# Mutating a minibinder against a Folsomia candida PHR domain-containing protein

The target was a PHR domain-containing protein from Folsomia candida.

Target sequence: MNNGILKLKDKERTFSRGTVKKDAFRGFGGVTHRIRMKVNRRIGLTRLGFLGPHEANGYYEVTIVIETVPDWRIVLDHKKIGVYAKKGEMFYIEFDGVFTLEANKYYSIGFMLNGPKTGVLELKNWRSVIQVEDNSTVFYFLLGSRQLAELKYVLLDK

Starting binder sequence: LPKHYFDILDKKNQEVIREAIRKELGITDELEIDAAYEEFIPWLLQDMSEEEVRKLSSDELIEYFKEYIKDQR

The two are predicted to dock like this:
């Protein structure tokens, strides 16, 4: 019998923030990059997806911090997670279970990717990105880093 | 504790960059301005130390911000 977490992951959905920009790469280590977002439904984050190394296979030491906005209360802190990634392939940071985001509340997703330079997203809109997903699920992103290419999540509401 | 970069620039230079965000990106919402500002500082720190960033003049900051905007397109 699958446990409740595995059953939720079988219903995992993917939100993509954009496409990979051709022939572009950047380092995302040494400093924390933050993206502020909200979603109009209660969801459980299962994985964060990042663009991988540009030139060759690489190893990353990843730090993730999720904070509430605007009080900056830390609600998740994963430090120095080691990840090996193949050239040109995305890599994912998996949560132990799901991380609940409440509907219509702003969170900051912070990341530091210590390792080789990665690909970058091509972002078409310089203003807040509003994308519609899964019939009526809407993600709102404020301007931010050209990383964190995917959010994988499950729906939690009734 | 995760590092925040809001105070790396003095208040005068913070406002210089915030006004550049309003002008160059056409953004008036303060939450969106904060987000753009918070991304610009780490972008600078990719190539400069914190001390070097603190020493930038307002004119130099505006020129780096214009370069940042070109880089984002």

Every structure and outcome here reflects a computational prediction of the interface, and none was measured at the bench.

## Helix 2 and the target's Leu142 loop

In trial 1, due to the binder mutations Glu39 to Tyr and Ile41 to Met, the predicted interaction was reinforced. Glu39, in helix 2, had rested on the target's Gly144 and Ser145. The tyrosine instead lay against target Arg34, Ile35 and Leu143 and hydrogen-bonded to the Leu142 backbone. Residue 41 made no lasting contact in either form, so the ring, suited to covering nonpolar surface, was the likelier cause. This became the parent sequence, the best design so far and the basis for further mutation.

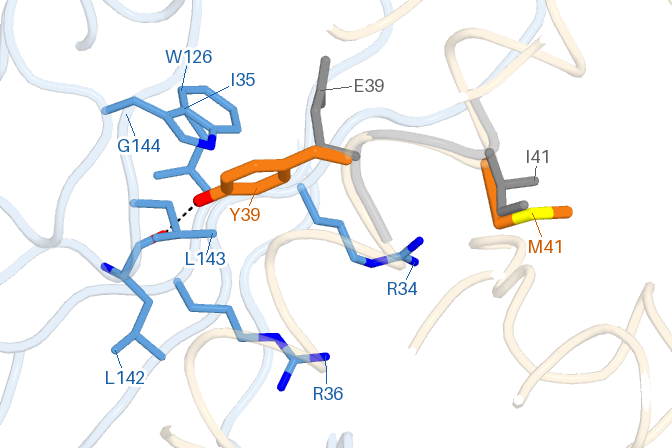
Glu39 to Tyr and Ile41 to Met near target Arg34, Leu142 and Leu143, with old side chains gray, new ones orange and target residues blue. The close-ups each come from a single predicted structure, whose polar contacts are dashed; the text goes by what most predictions agree on, which may be fewer bonds.

In trial 2, predicted affinity after Leu31 to Met and Gln72 to Glu was essentially unchanged. Met31 extended from the target's Leu142 to Val69 and Tyr106, while Glu72, in helix 4, formed salt bridges with target Arg26 and Arg146. Losses elsewhere, including the hydrogen bond from binder Glu32 to target Ser128, may have offset these gains. The parent sequence was retained.

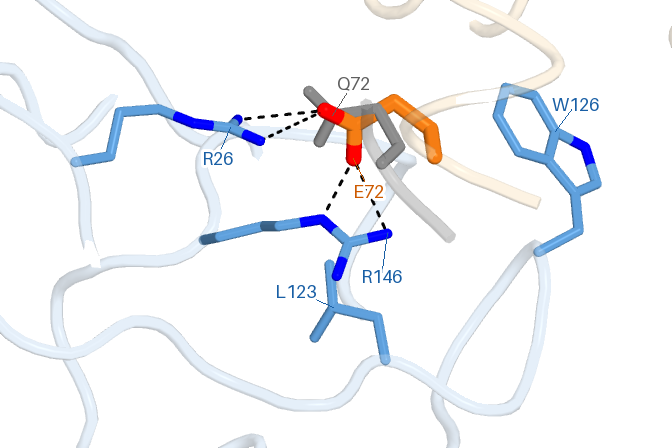
Gln72 to Glu with target Arg26, Leu123, Trp126 and Arg146.

## The N-terminal loop and the middle of helix 2

Trial 3 evaluated His4 to Tyr, Phe6 to Tyr, Glu32 to Leu and Tyr39 to Gly, and the prediction was strongly unfavorable. In the N-terminal loop, Tyr4 kept the histidine's hydrogen bond to target Glu67 but not the one to Arg34, and Tyr6 left target Trp72. Leu32 could not hydrogen-bond to target Ser128, and Gly39 had no side chain to replace the ring. Any of these could have contributed.

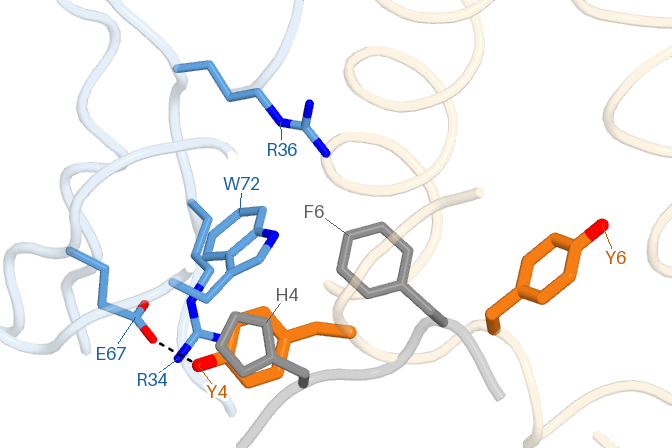
His4 to Tyr and Phe6 to Tyr with target Arg34, Arg36, Glu67 and Trp72.

Trial 4 assessed Pro42 to Glu and Leu45 to Gln, and the binder was predicted to fall far short of the parent sequence. Pro42 had sat against the target's His33, and Leu45 had grazed its Val31. The variant could not be placed reliably, leaving no new contacts to read. Two polar side chains may have suited this partly nonpolar edge poorly.

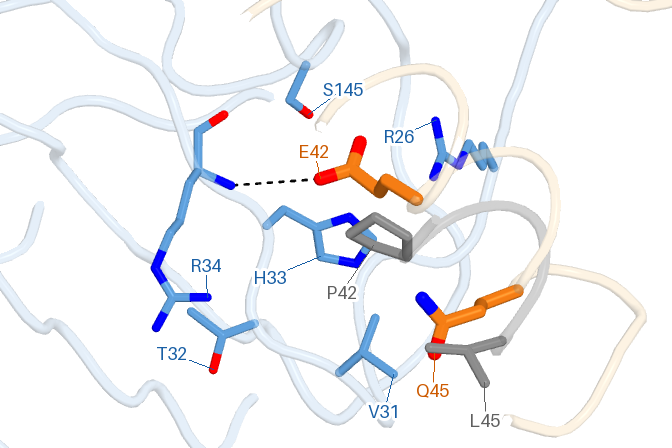
Pro42 to Glu and Leu45 to Gln with target Val31, Thr32 and His33.

In trial 5, due to Leu1 to Thr and Tyr39 to Phe, the modelled interaction was undermined. Residue 1 only brushed target Lys79 either way. Phe39 still touched target Leu143, but shifted toward Trp126, Gly144 and Ser145 and made no hydrogen bond to Leu142. The tyrosine hydroxyl may have helped seat the ring, although the two mutations were not separated.

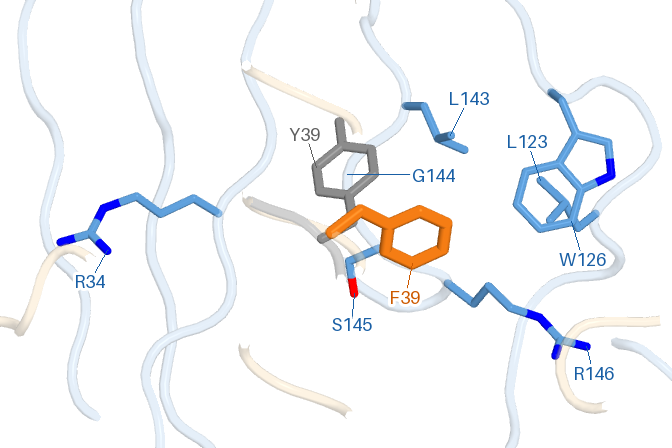
Tyr39 to Phe with target Arg34, Trp126, Leu143, Gly144 and Ser145.

In trial 6, predicted affinity after His4 to Trp and Tyr39 to Glu was sharply reduced. No dependable binding pose emerged. The starting design had docked with Glu39, so that reversion seemed an incomplete explanation. The bulky tryptophan probably also failed to reproduce the histidine's hydrogen bonds to target Arg34 and Glu67.

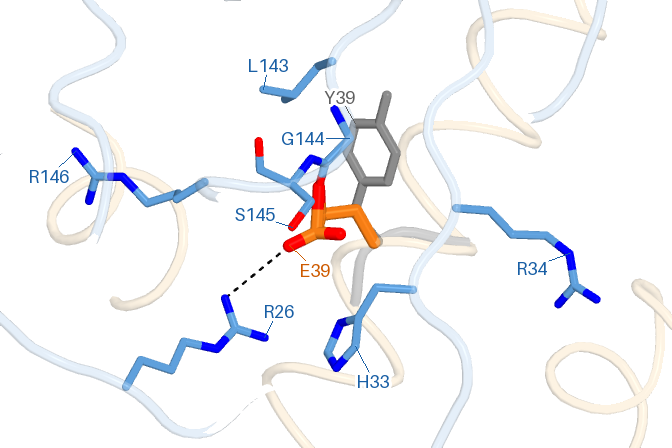
Tyr39 to Glu with target Arg34, Leu143, Gly144 and Ser145.

## Around the target's Arg26, Arg36 and Arg146

Trial 7 evaluated Leu31 to Met, Asp34 to Glu, Ser58 to Gly and Gln72 to Glu, and the prediction was favorable. Met31 again reached the target's Val69 and Tyr106, and Glu72 paired with its Arg146. That pair of mutations had been neutral in trial 2, which pointed to the other two. Residue 58 lay off the interface, whereas Glu34, a methylene longer than aspartate, turned a glancing contact with target Arg36 into a salt bridge, my preferred explanation. Binder Tyr39 moved toward target Ser145 and Arg146 and lost its hydrogen bond to Leu142, so that bond was apparently dispensable. This became the parent sequence.

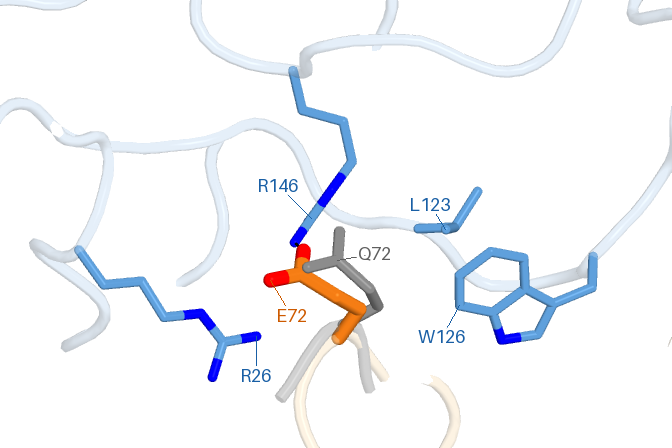
Gln72 to Glu with target Arg26, Leu123, Trp126 and Arg146.

Trial 8 assessed Tyr5 to Asn, Ile27 to Tyr, Ala35 to Val and Tyr39 to Gln, and the binder was predicted to underperform the parent sequence badly. Its placement became uncertain. Two rings were gone: Tyr5, which had covered target Val31 and Thr32, and Tyr39. Larger residues also stood where Ile27 had met target Ser128 and Ala35 had met Leu142. Both lost packing and crowding were plausible.

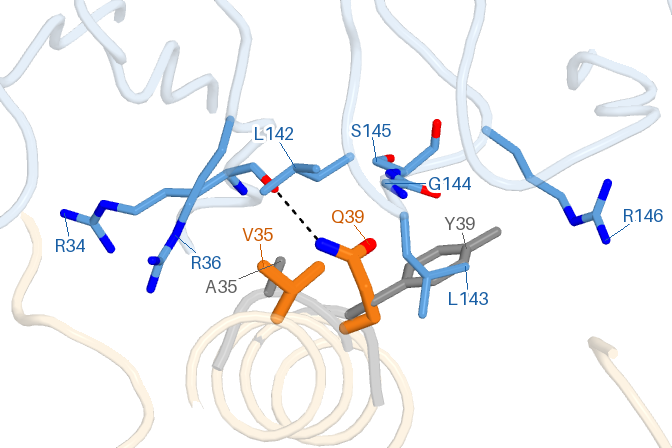
Tyr39 to Gln and Ala35 to Val with target Leu142, Leu143, Gly144 and Ser145.

In trial 9, due to Phe6 to Val and Trp43 to Lys, the computed interaction was weakened. Val6 lost the phenylalanine's faint contact with target Arg36. Trp43 had made no persistent target contact, but lysine brought a positive charge close to target Arg26. Repulsion was a reasonable inference, though removing a tryptophan could also have loosened the binder's own fold.

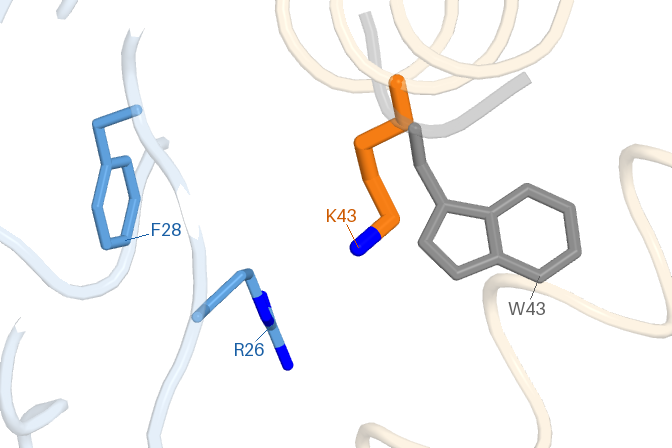
Trp43 to Lys with target Arg26 and Phe28.

## The flanks of helix 2 and the C-terminus

In trial 10, predicted affinity after Tyr5 to Trp and Glu32 to Met was greatly reduced. The complex had no trustworthy geometry. Tyr5 had hydrogen-bonded to the backbone of target Thr32, and Glu32 to target Ser128. Methionine is a poor hydrogen-bond partner, and the larger indole may not have fitted beside target Val31.

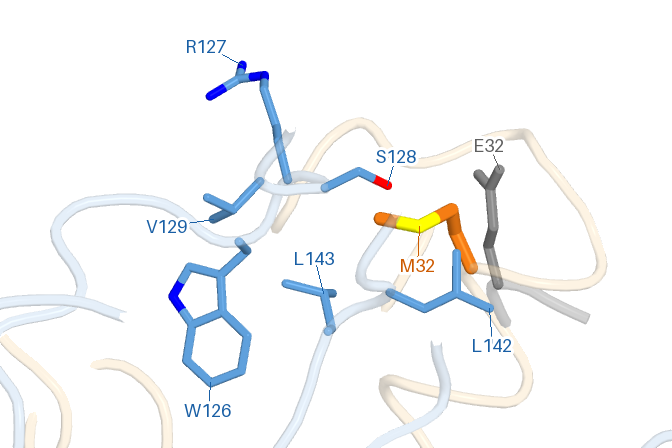
Glu32 to Met with target Trp126, Arg127, Ser128 and Val129.

Trial 11 evaluated Pro42 to Ala and Tyr68 to Phe, and the prediction was favorable. Ala42 skimmed the target's Val31, Thr32 and His33 just as the proline had, and Phe68 gave up a marginal contact with target Trp126. The contacts did not explain the gain. Alanine may have steadied helix 2 by restoring the backbone NH that proline lacks, though it was not tested alone. This became the parent sequence.

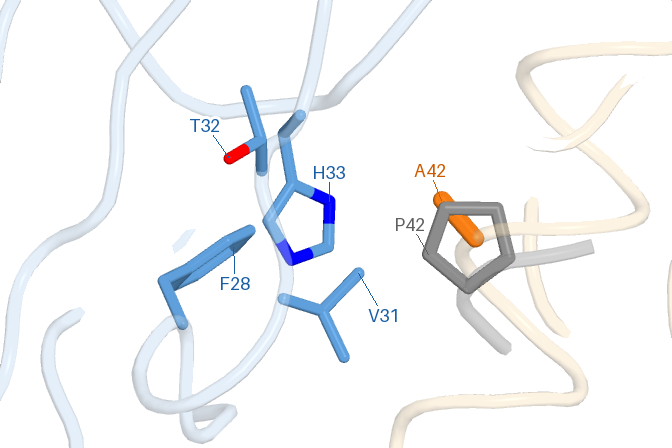
Pro42 to Ala with target Phe28, Val31, Thr32 and His33.

Trial 12 assessed Glu38 to Leu and Arg73 to Asn, and the binder was predicted to trail the parent sequence by a wide margin. It found no convincing pose. Leucine could not keep Glu38's salt bridge to target Arg36, and asparagine was probably too short to lie along target Trp126 as the C-terminal arginine had.

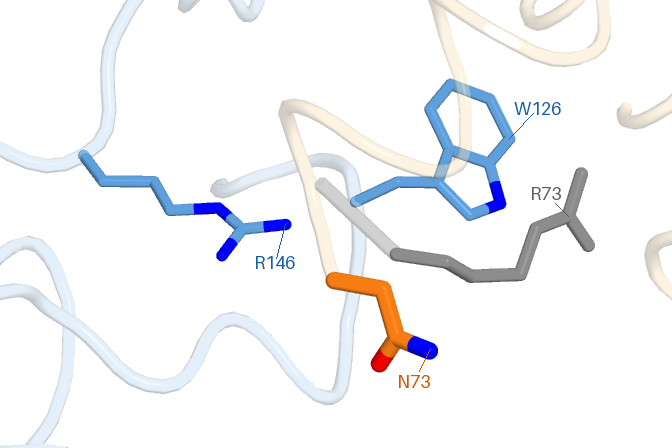
Arg73 to Asn with target Trp126 and Arg146.

In trial 13, due to Tyr5 to Pro, Glu32 to Asn, Ala35 to Phe and Gln46 to Leu, the predicted interaction was severely undermined. With no reliable pose, only the old contacts offered clues. Gln46 had hydrogen-bonded to target His33 and the Gly29 backbone, which a leucine side chain cannot do. The contacts of binder residues 5 and 32 were also at risk, and Phe35 may have crowded target Leu142.

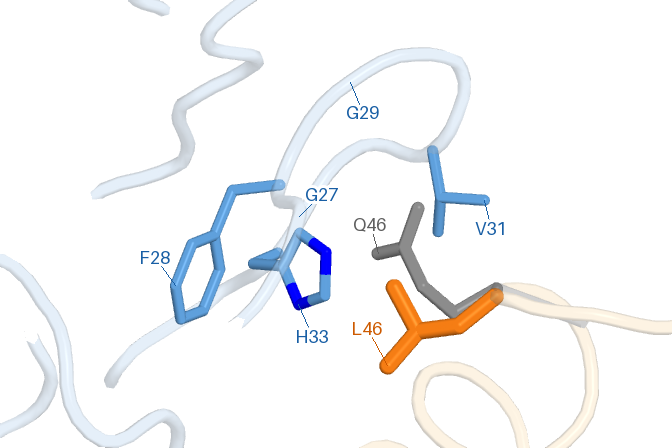
Gln46 to Leu with target Phe28, Gly29 and His33, the variant laid onto the earlier design's pose.

In trial 14, predicted affinity after Met31 to Tyr, Ala36 to Tyr, Gln46 to Arg and Asp71 to Tyr was much reduced. Tyr31 kept most of the methionine's contacts, and Tyr36 leaned on target Leu143. However, Arg46 lost the glutamine's hydrogen bonds, and Tyr71 lost both the salt bridge to target Arg26 and the backbone hydrogen bond to Arg146. Extra aromatic bulk apparently did not compensate for those polar links.

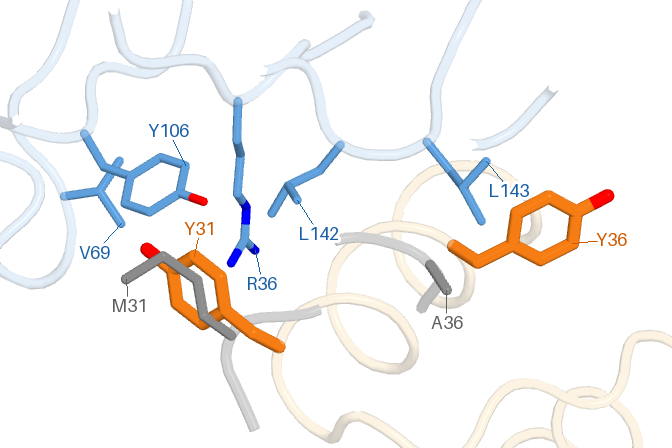
Met31 to Tyr and Ala36 to Tyr with target Val69, Tyr106, Leu142 and Leu143.

## The binder's loops and the contact face of helix 2

Trial 15 evaluated His4 to Gln, Leu25 to Gln, Met31 to Pro and Glu72 to Thr, and the prediction was strongly unfavorable. Gln25, in helix 1, stayed on target Trp126, but Gln4 lost the hydrogen bonds to target Arg34 and Glu67, and neighboring binder residues lost their hold too. Pro31 withdrew from target Val69 and Tyr106, and Thr72 had no charge to pair with target Arg26. The damage was probably shared among these sites.

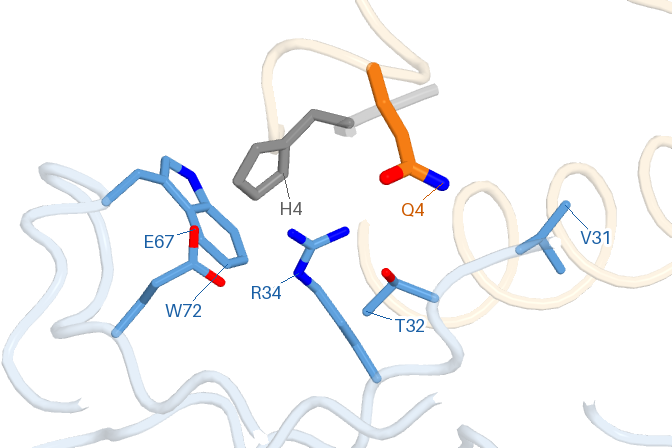
His4 to Gln with target Arg34, Glu67 and Trp72.

Trial 16 assessed Leu9 to Val and Ile27 to Lys, and the binder was predicted to perform like the parent sequence, which was kept. Neither loop residue had held a stable target contact, and Lys27 only grazed target Arg127. Binder Glu32 lost its hydrogen bond to target Ser128 without evident cost, suggesting that this bond alone was not decisive.

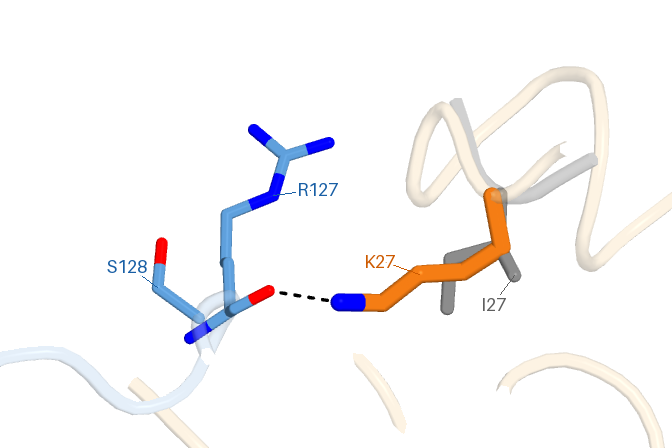
Ile27 to Lys with target Arg127 and Ser128.

In trial 17, due to Ala36 to Trp and Tyr39 to Leu, the modelled interaction was greatly weakened. Trp36 lay against target Leu143 and took over the hydrogen bond to Ser128 from binder Glu32. Leu39 kept target Leu143 and Gly144 but fell short of Ser145. Hydrophobicity alone seemed unable to replace the tyrosine, though the bulk at 36 could also have been responsible.

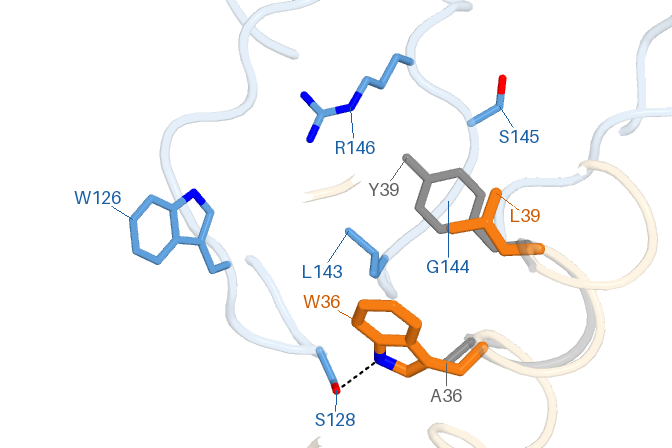
Tyr39 to Leu and Ala36 to Trp with target Ser128, Leu143, Gly144 and Ser145.

In trial 18, predicted affinity after Phe6 to Met, Glu34 to Leu, Ala36 to Met and Tyr39 to Val was steeply reduced. Met6 left target Trp72, Leu34 touched target Arg36 without a salt bridge, and Val39 reached only target Gly144. Met36 gained contact with target Trp126 and Leu143, but again, enlarging this residue did not rescue the variant.

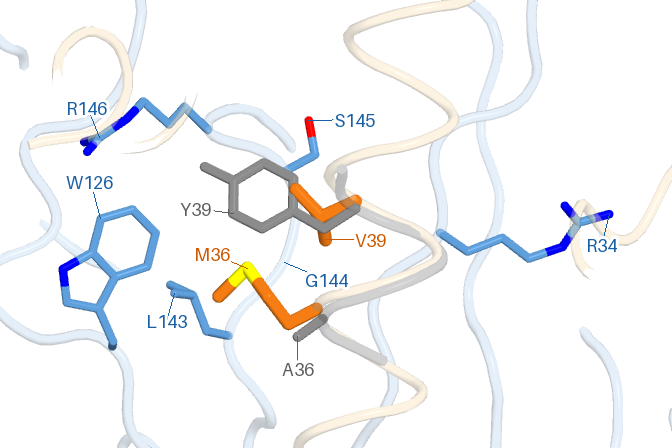
Tyr39 to Val and Ala36 to Met with target Trp126, Leu143, Gly144 and Ser145.

Trial 19 evaluated Met31 to Asn, Ala35 to Leu, Gln46 to Thr and Asp71 to Glu, and the prediction was strongly unfavorable. The binder's position was left unresolved. Asn31 was a polar residue facing a largely hydrophobic patch, Leu35 added bulk against target Leu142, and Thr46 was probably too short to bridge target Gly29 and His33. The conservative change at 71 could not be judged separately.

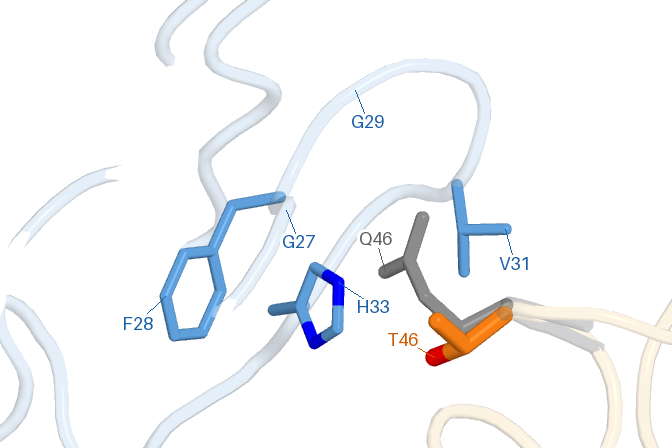
Gln46 to Thr with target Phe28, Gly29 and His33, the variant laid onto the earlier design's pose.

## The interface as a whole

The best design came from trial 11 and carried Met31, Glu34, Tyr39, Met41, Ala42, Gly58, Phe68 and Glu72. It was predicted to bind far better than the starting design, with a confidently modelled interface.

Final binder sequence: LPKHYFDILDKKNQEVIREAIRKELGITDEMEIEAAYEYFMAWLLQDMSEEEVRKLSGDELIEYFKEFIKDER

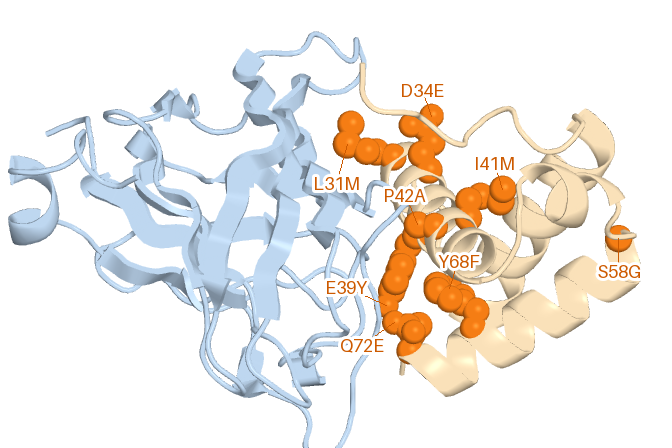
The whole final complex, with the target pale blue, the binder pale orange and side chains that differ from the start as orange spheres.

Because mutations came in groups, the preferences at single positions remained inferences. In helix 2, the predictions favored tyrosine at 39 across the target's Leu143 to Ser145 loop, a flexible hydrophobic residue such as methionine at 31 against target Val69, Tyr106 and Leu142, and small residues at 35, 36 and 42. They also favored glutamine at 46 for hydrogen bonds to target Gly29 and His33.

The target's arginines called for acidic partners: binder Glu34 and Glu38 for Arg36, and binder Asp71 and Glu72 near Arg26 and Arg146. At the N-terminus, the predictions favored keeping His4 for target Arg34 and Glu67, Tyr5 for target Val31 and Thr32, and Phe6 for target Trp72. Binder Leu25, Ile69 and Arg73 supplied packing around target Trp126.

The changes to avoid, by these predictions, were replacing His4, Tyr5 or Tyr39, enlarging Ala35 or Ala36, exchanging the arginine-facing acids for uncharged residues, and placing a positive charge near the target's Arg26.